# Fitting a nanobody to riboflavin kinase

The nanobody covers a surface of insect riboflavin kinase made of strands, flanking loops and helices, where hydrophobic patches lie among charged side chains.

Target sequence: MGSKILPCFVSGTIIKGFGRGSKALGIPTANLPESVIDALPKDLSTGIYYGWASLHGKVYKMVVSIGWNPYYKNEKKSMEVHLLHKFQRDLYGEELKIIIGGYIRPEKDFSSLDELITEIKNDIVIAERQLEEPVVNKLKNDDFLMINKAYP

Starting nanobody: QVQLQESGGGLVQPGGSLRLSCAASGRIRTGTAEGWFRQAPGKGREFVASIKLVSGSTDYTDSVKGRFTISRDNAKNTMYLQMNNLKPEDTATYYCARSDLFGPGTRVEDYYHWGQGTQVTVSS

All structures and mutational effects here come from computation, not experiment. Residues are numbered sequentially along each chain, without an antibody scheme. Each design is compared with the parent sequence, the best so far.

## 1. I28V/S57D/Y112E

In silico, the I28V/S57D/Y112E variant's affinity is on par with the parent's. In CDR1, the smaller Val28 keeps target Phe110 and Leu116 but releases Ser112 and Leu113. CDR2's Asp57 gains a hydrogen bond to target Thr29, while CDR3's position 112 loses target Pro70. Gains and losses may cancel, and the parent stays.

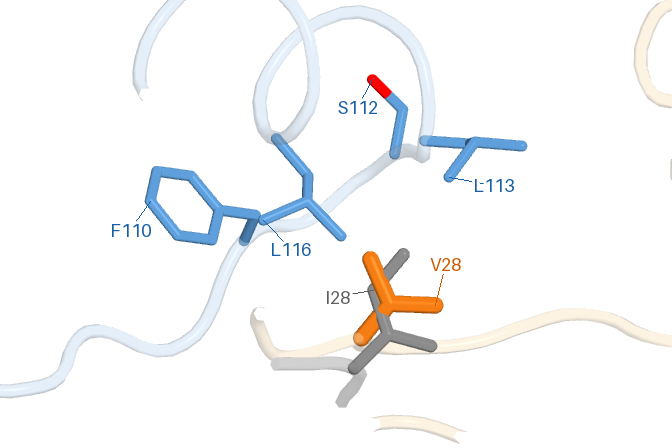
I28V beside target Phe110, Ser112, Leu113 and Leu116, with the old side chain gray, the new orange and target residues blue. Throughout, dashed lines are the polar contacts of just the one model drawn; some don't hold up in repeat predictions, and the text doesn't count them.

## 2. G26S/G56D/Y112L

With G26S/G56D/Y112L, the binder likely ranks far below the parent sequence. Previously, binder Gly56 hydrogen-bonds through its backbone to target Ser22, and binder Tyr112 rests on target Pro70. The variant cannot be placed reliably, so the cause is unclear.

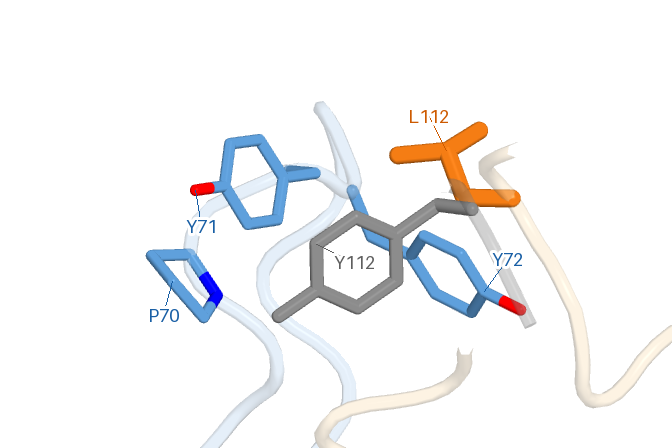
Y112L near target Pro70, Tyr71 and Tyr72.

## 3. K52P/S57K/E109Q

The predicted interaction between the target and the K52P/S57K/E109Q variant suffers. Proline cannot reproduce the salt bridge from binder Lys52 to target Glu80 and might distort CDR2, though no dependable complex is available to check this.

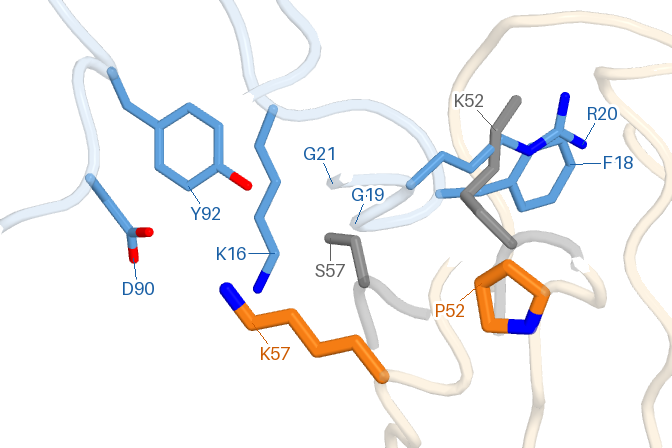
S57K and K52P with target Lys16, Phe18 and Arg20.

## 4. L53I/G103S/Y112F

Carrying L53I/G103S/Y112F, the binder is greatly impaired in predicted binding. The parent's Leu53 and Gly103 only graze the target, and phenylalanine preserves the ring that meets target Pro70. The variant's placement is uncertain, and the old contacts do not explain the drop.

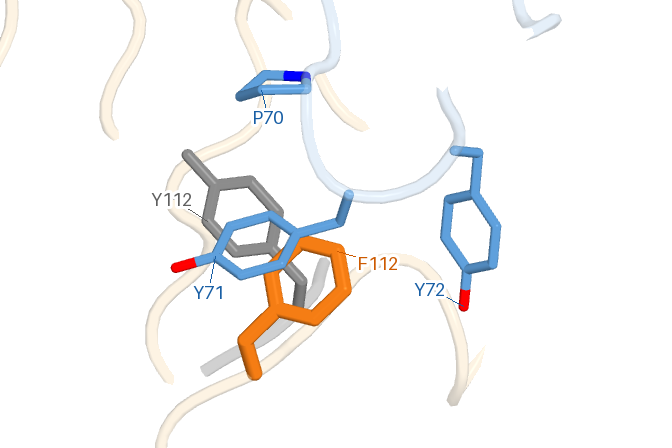
Y112F near target Pro70, Tyr71 and Tyr72.

## 5. T30S/K52R/F102I

Within the binder, T30S/K52R/F102I decreases the computed affinity. CDR3's Phe102 lies against the target strands at Ser65 to Gly67 and Ser78 to Glu80; isoleucine loses the first stretch and the backbone hydrogen bonds. Binder Arg52 gives up target Glu80, which binder Ser30 now hydrogen-bonds, and binder Ile28 loses packing against target Phe110 and Leu116. Any of these losses could contribute.

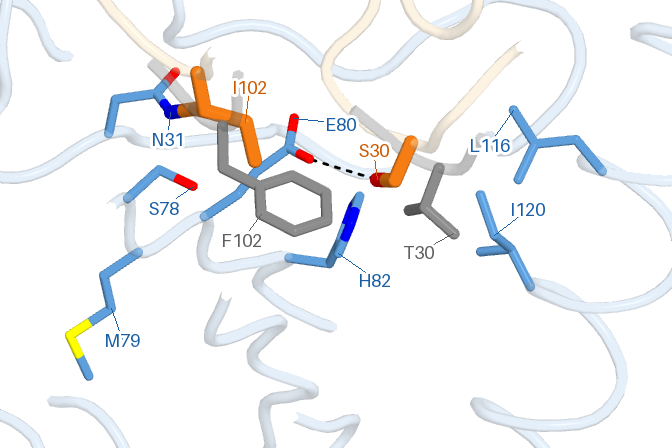
F102I and T30S with target Asn31, Ser78, Glu80 and Ile120.

## 6. L101V/F102L/P104G

Our model suggests that L101V/F102L/P104G leaves recognition of the target about unchanged. Binder Val101 retains target Asn69 and Pro70, while binder Gly104 makes no lasting contact. Binder Leu102 still reaches both target strands, suggesting that a well-fitting hydrophobic side chain there need not be aromatic.

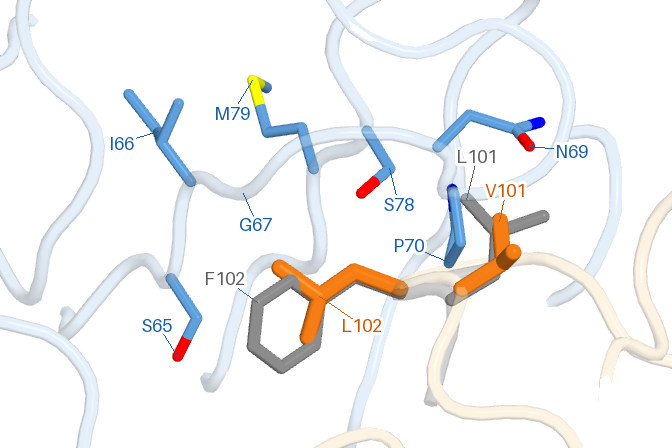
F102L and L101V with target Ser65, Ile66, Pro70 and Met79.

## 7. R27Q/I28N/R29M

In silico, affinity declines sharply with R27Q/I28N/R29M. In the parent, Arg27 touches target Asp109, Ile28 occupies a hydrophobic patch, and Arg29 forms salt bridges with target Glu107 and Asp109. No trustworthy arrangement emerges, but removing both positive charge and hydrophobic packing plausibly loosens CDR1.

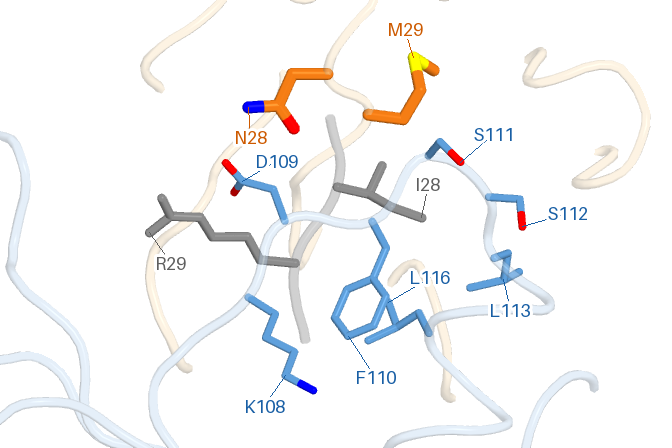
I28N and R29M, overlaid on the parent's pose, near target Asp109, Phe110 and Leu116.

## 8. D59E/L101F/G103S

With D59E/L101F/G103S, the binder likely ranks alongside the parent sequence. Binder Glu59 preserves the salt bridge to target Lys16, and binder Phe101 keeps target Asn69 and Ser78 but loses Pro70. Binder Ser103 hydrogen-bonds target Asn31. G103S is tolerated here, so it need not be the cause of design 4's decline.

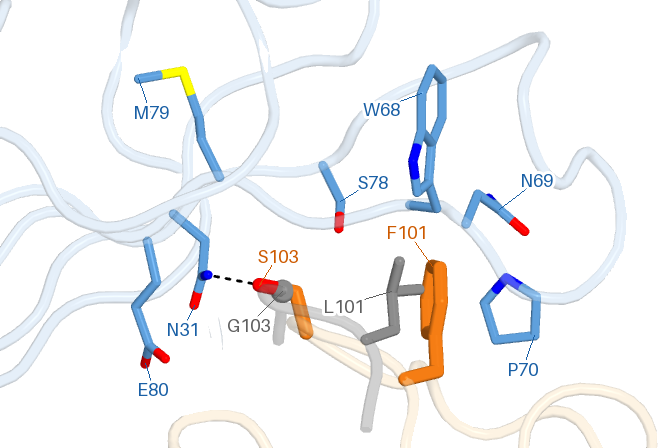
L101F and G103S with target Asn31, Asn69, Pro70 and Ser78.

## 9. E34D/S57D/T58I

The modelled interaction benefits from E34D/S57D/T58I, and this design becomes the parent sequence. Binder Ser57 only brushes the target, whereas Asp57 hydrogen-bonds target Thr29; binder Asp34 and Ile58 make no stable contact. The same bond appears in design 1 without a net gain, so S57D cannot take sole credit.

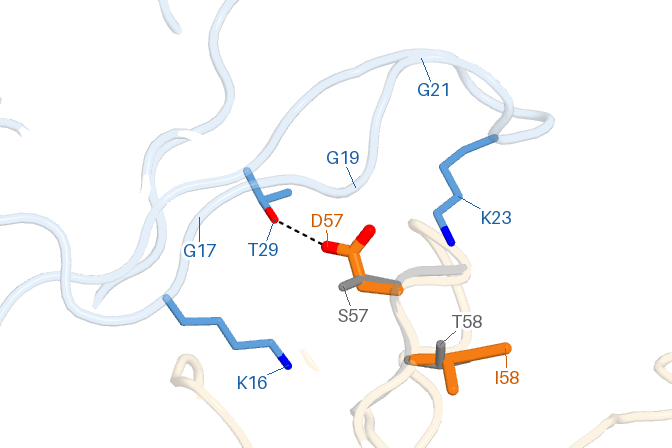
S57D and T58I near target Lys16, Gly19 and Thr29.

## 10. I28W/T30N/F102N

Carrying I28W/T30N/F102N, the binder is expected to bind less well than its new parent. Its bulky Trp28 keeps the backbone bond to target Phe110 but no longer packs against that residue or Leu116. Binder Asn102 gains hydrogen bonds to target Asn31 and Ser65 while losing Ile66, Gly67 and Met79. The new polar contacts apparently do not repay the lost packing.

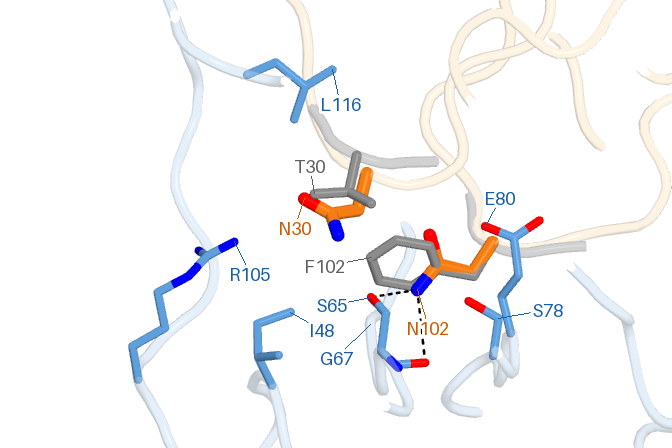
F102N and T30N with target Ser65, Ser78 and Glu80.

## 11. I28T/R29L/S55D

The I28T/R29L/S55D change greatly decreases predicted affinity. The binding geometry is unresolved, but, as in design 7, binder position 28 becomes more polar and position 29 loses the charge that pairs with target Glu107 and Asp109. S55D may also contribute.

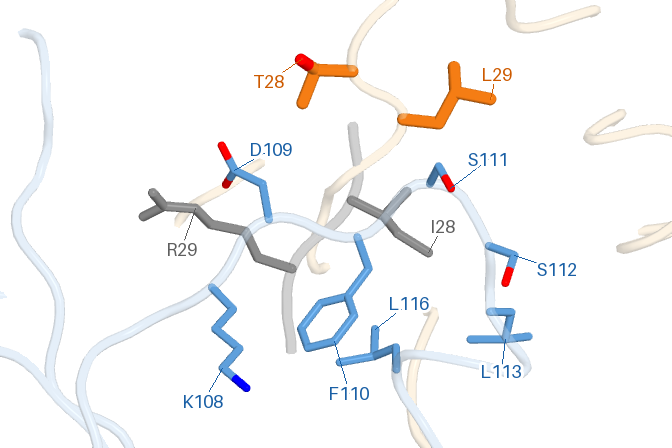
I28T and R29L, overlaid on the parent's pose, near target Asp109, Phe110 and Leu116.

## 12. R29L/G56Y/F102Y

Our model suggests that R29L/G56Y/F102Y severely hinders recognition. Leucine cannot form binder Arg29's salt bridges, and tyrosine adds a hydroxyl to the closely packed binder Phe102. Either could hurt, as could added bulk at binder position 56, but no convincing complex emerges to separate them.

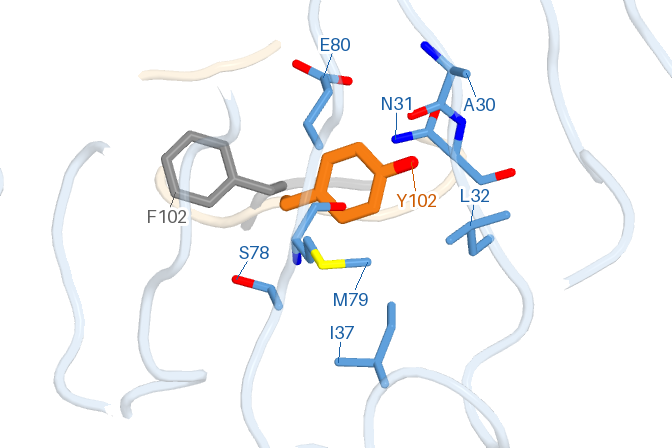
F102Y, overlaid on the parent's pose, near target Asn31, Ser78, Met79 and Glu80.

## 13. L53H/D57L/D59A

In silico, the L53H/D57L/D59A variant's affinity falls far below the parent's. The new side chains cannot supply binder Asp57's hydrogen bond to target Thr29 or binder Asp59's salt bridge to target Lys16. This may explain the loss, although the variant's position is uncertain.

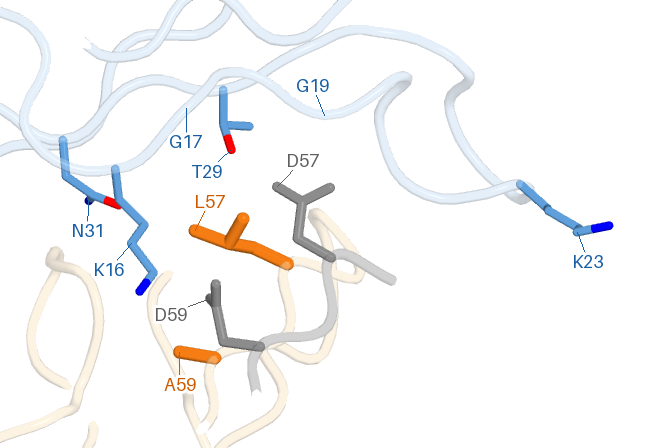
D57L and D59A near target Lys16, Thr29 and Asn31.

## 14. T30H/D57Y/P104G

With T30H/D57Y/P104G, the binder likely ranks below the parent sequence. Binder His30 keeps target Ile120 and adds Ser65, Glu80 and His82. However, binder Ile28 loses its hydrophobic packing, binder Tyr57 lacks the bond to target Thr29, and binder Gly104 releases target Lys16 and Asn31. These losses seem to outweigh the local gain.

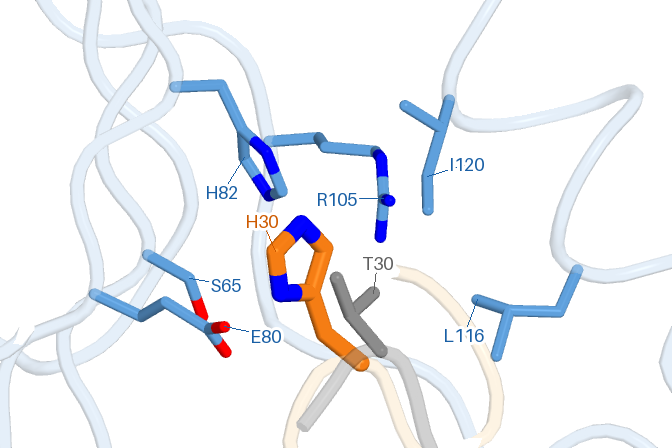
T30H among target Ser65, Glu80, His82 and Ile120.

## 15. I28V/G105P/Y112E

The predicted interaction benefits from I28V/G105P/Y112E, which becomes the parent sequence. Binder Glu112 keeps target Pro70 and trades Tyr71 for a salt bridge with Lys73. Binder Val28 retains target Phe110 and Leu116. Binder Ile58 gains a backbone bond to target Lys16, although binder Asp57 now approaches the like-charged target Glu80.

In design 1, I28V and Y112E appear without the Lys73 bridge. Binder Pro105 has no lasting target contact but might stiffen CDR3 and position the glutamate; no design isolates this effect.

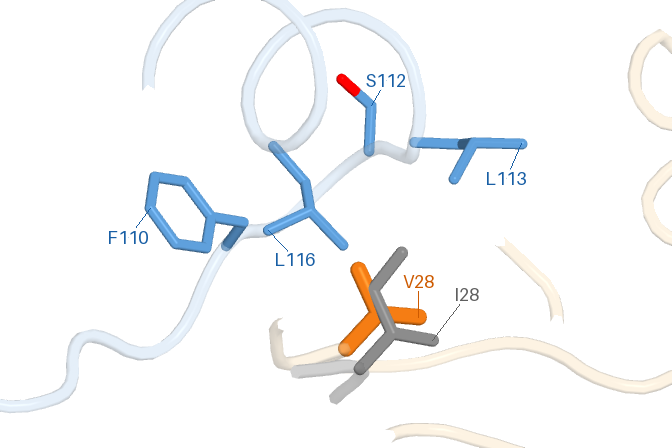
I28V beside target Phe110, Ser112, Leu113 and Leu116.

## 16. T30Y/L53F/R107H

Carrying T30Y/L53F/R107H, the binder is strongly impaired in modelled binding. Its Tyr30 reaches target Ile48 and Ser65, and its Phe53 meets target Leu113. Yet binder His107 loses the salt bridge to target Glu34, binder Val54 leaves target Leu116, and binder Asp57 releases target Thr29. The larger rings may displace CDR2.

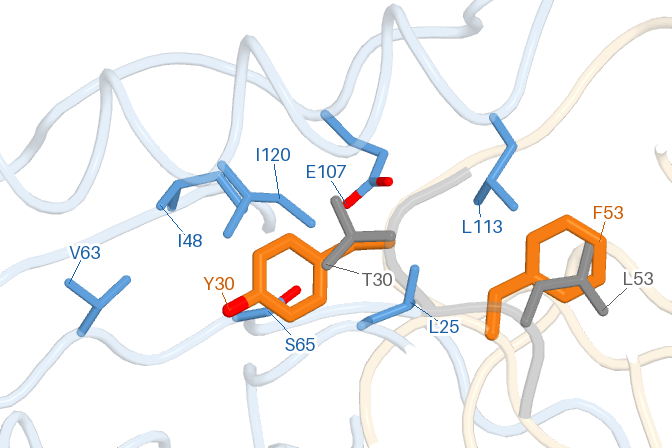
T30Y and L53F with target Ile48, Ser65, Leu113 and Ile120.

## What the target wants from a binder

Design 15 is the best overall and is predicted to bind far better than the start. It carries I28V/E34D/S57D/T58I/G105P/Y112E.

Final sequence: QVQLQESGGGLVQPGGSLRLSCAASGRVRTGTADGWFRQAPGKGREFVASIKLVSGDIDYTDSVKGRFTISRDNAKNTMYLQMNNLKPEDTATYYCARSDLFGPPTRVEDYEHWGQGTQVTVSS

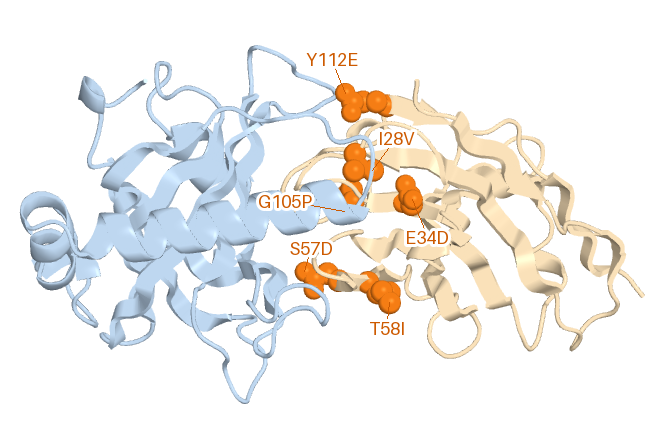
The final complex, with the target pale blue, the binder pale orange and side chains that differ from the start as orange spheres.

Because the mutations come in groups, preferences at single positions are inferences. In CDR1, the predictions favor valine or isoleucine at 28 against target Phe110 and Leu116, arginine at 29 facing target Glu107 and Asp109, and threonine at 30 beside target Ile120.

In CDR2, they favor keeping hydrophobic Val54 against target Leu25, Leu116 and Ile120, with aspartate at 57 for target Thr29 and an acidic residue at 59 for target Lys16.

In CDR3, they favor a hydrophobic residue at 101 and phenylalanine or leucine at 102 across the target strands. Binder Arg107 pairs with target Glu34, and binder Glu112, in the design carrying Pro105, pairs with target Lys73.

The predictions disfavor designs that remove these charge pairs, put polar side chains at binder positions 28 or 102, or place large rings at 28 or 30, where new contacts come with the loss of established ones.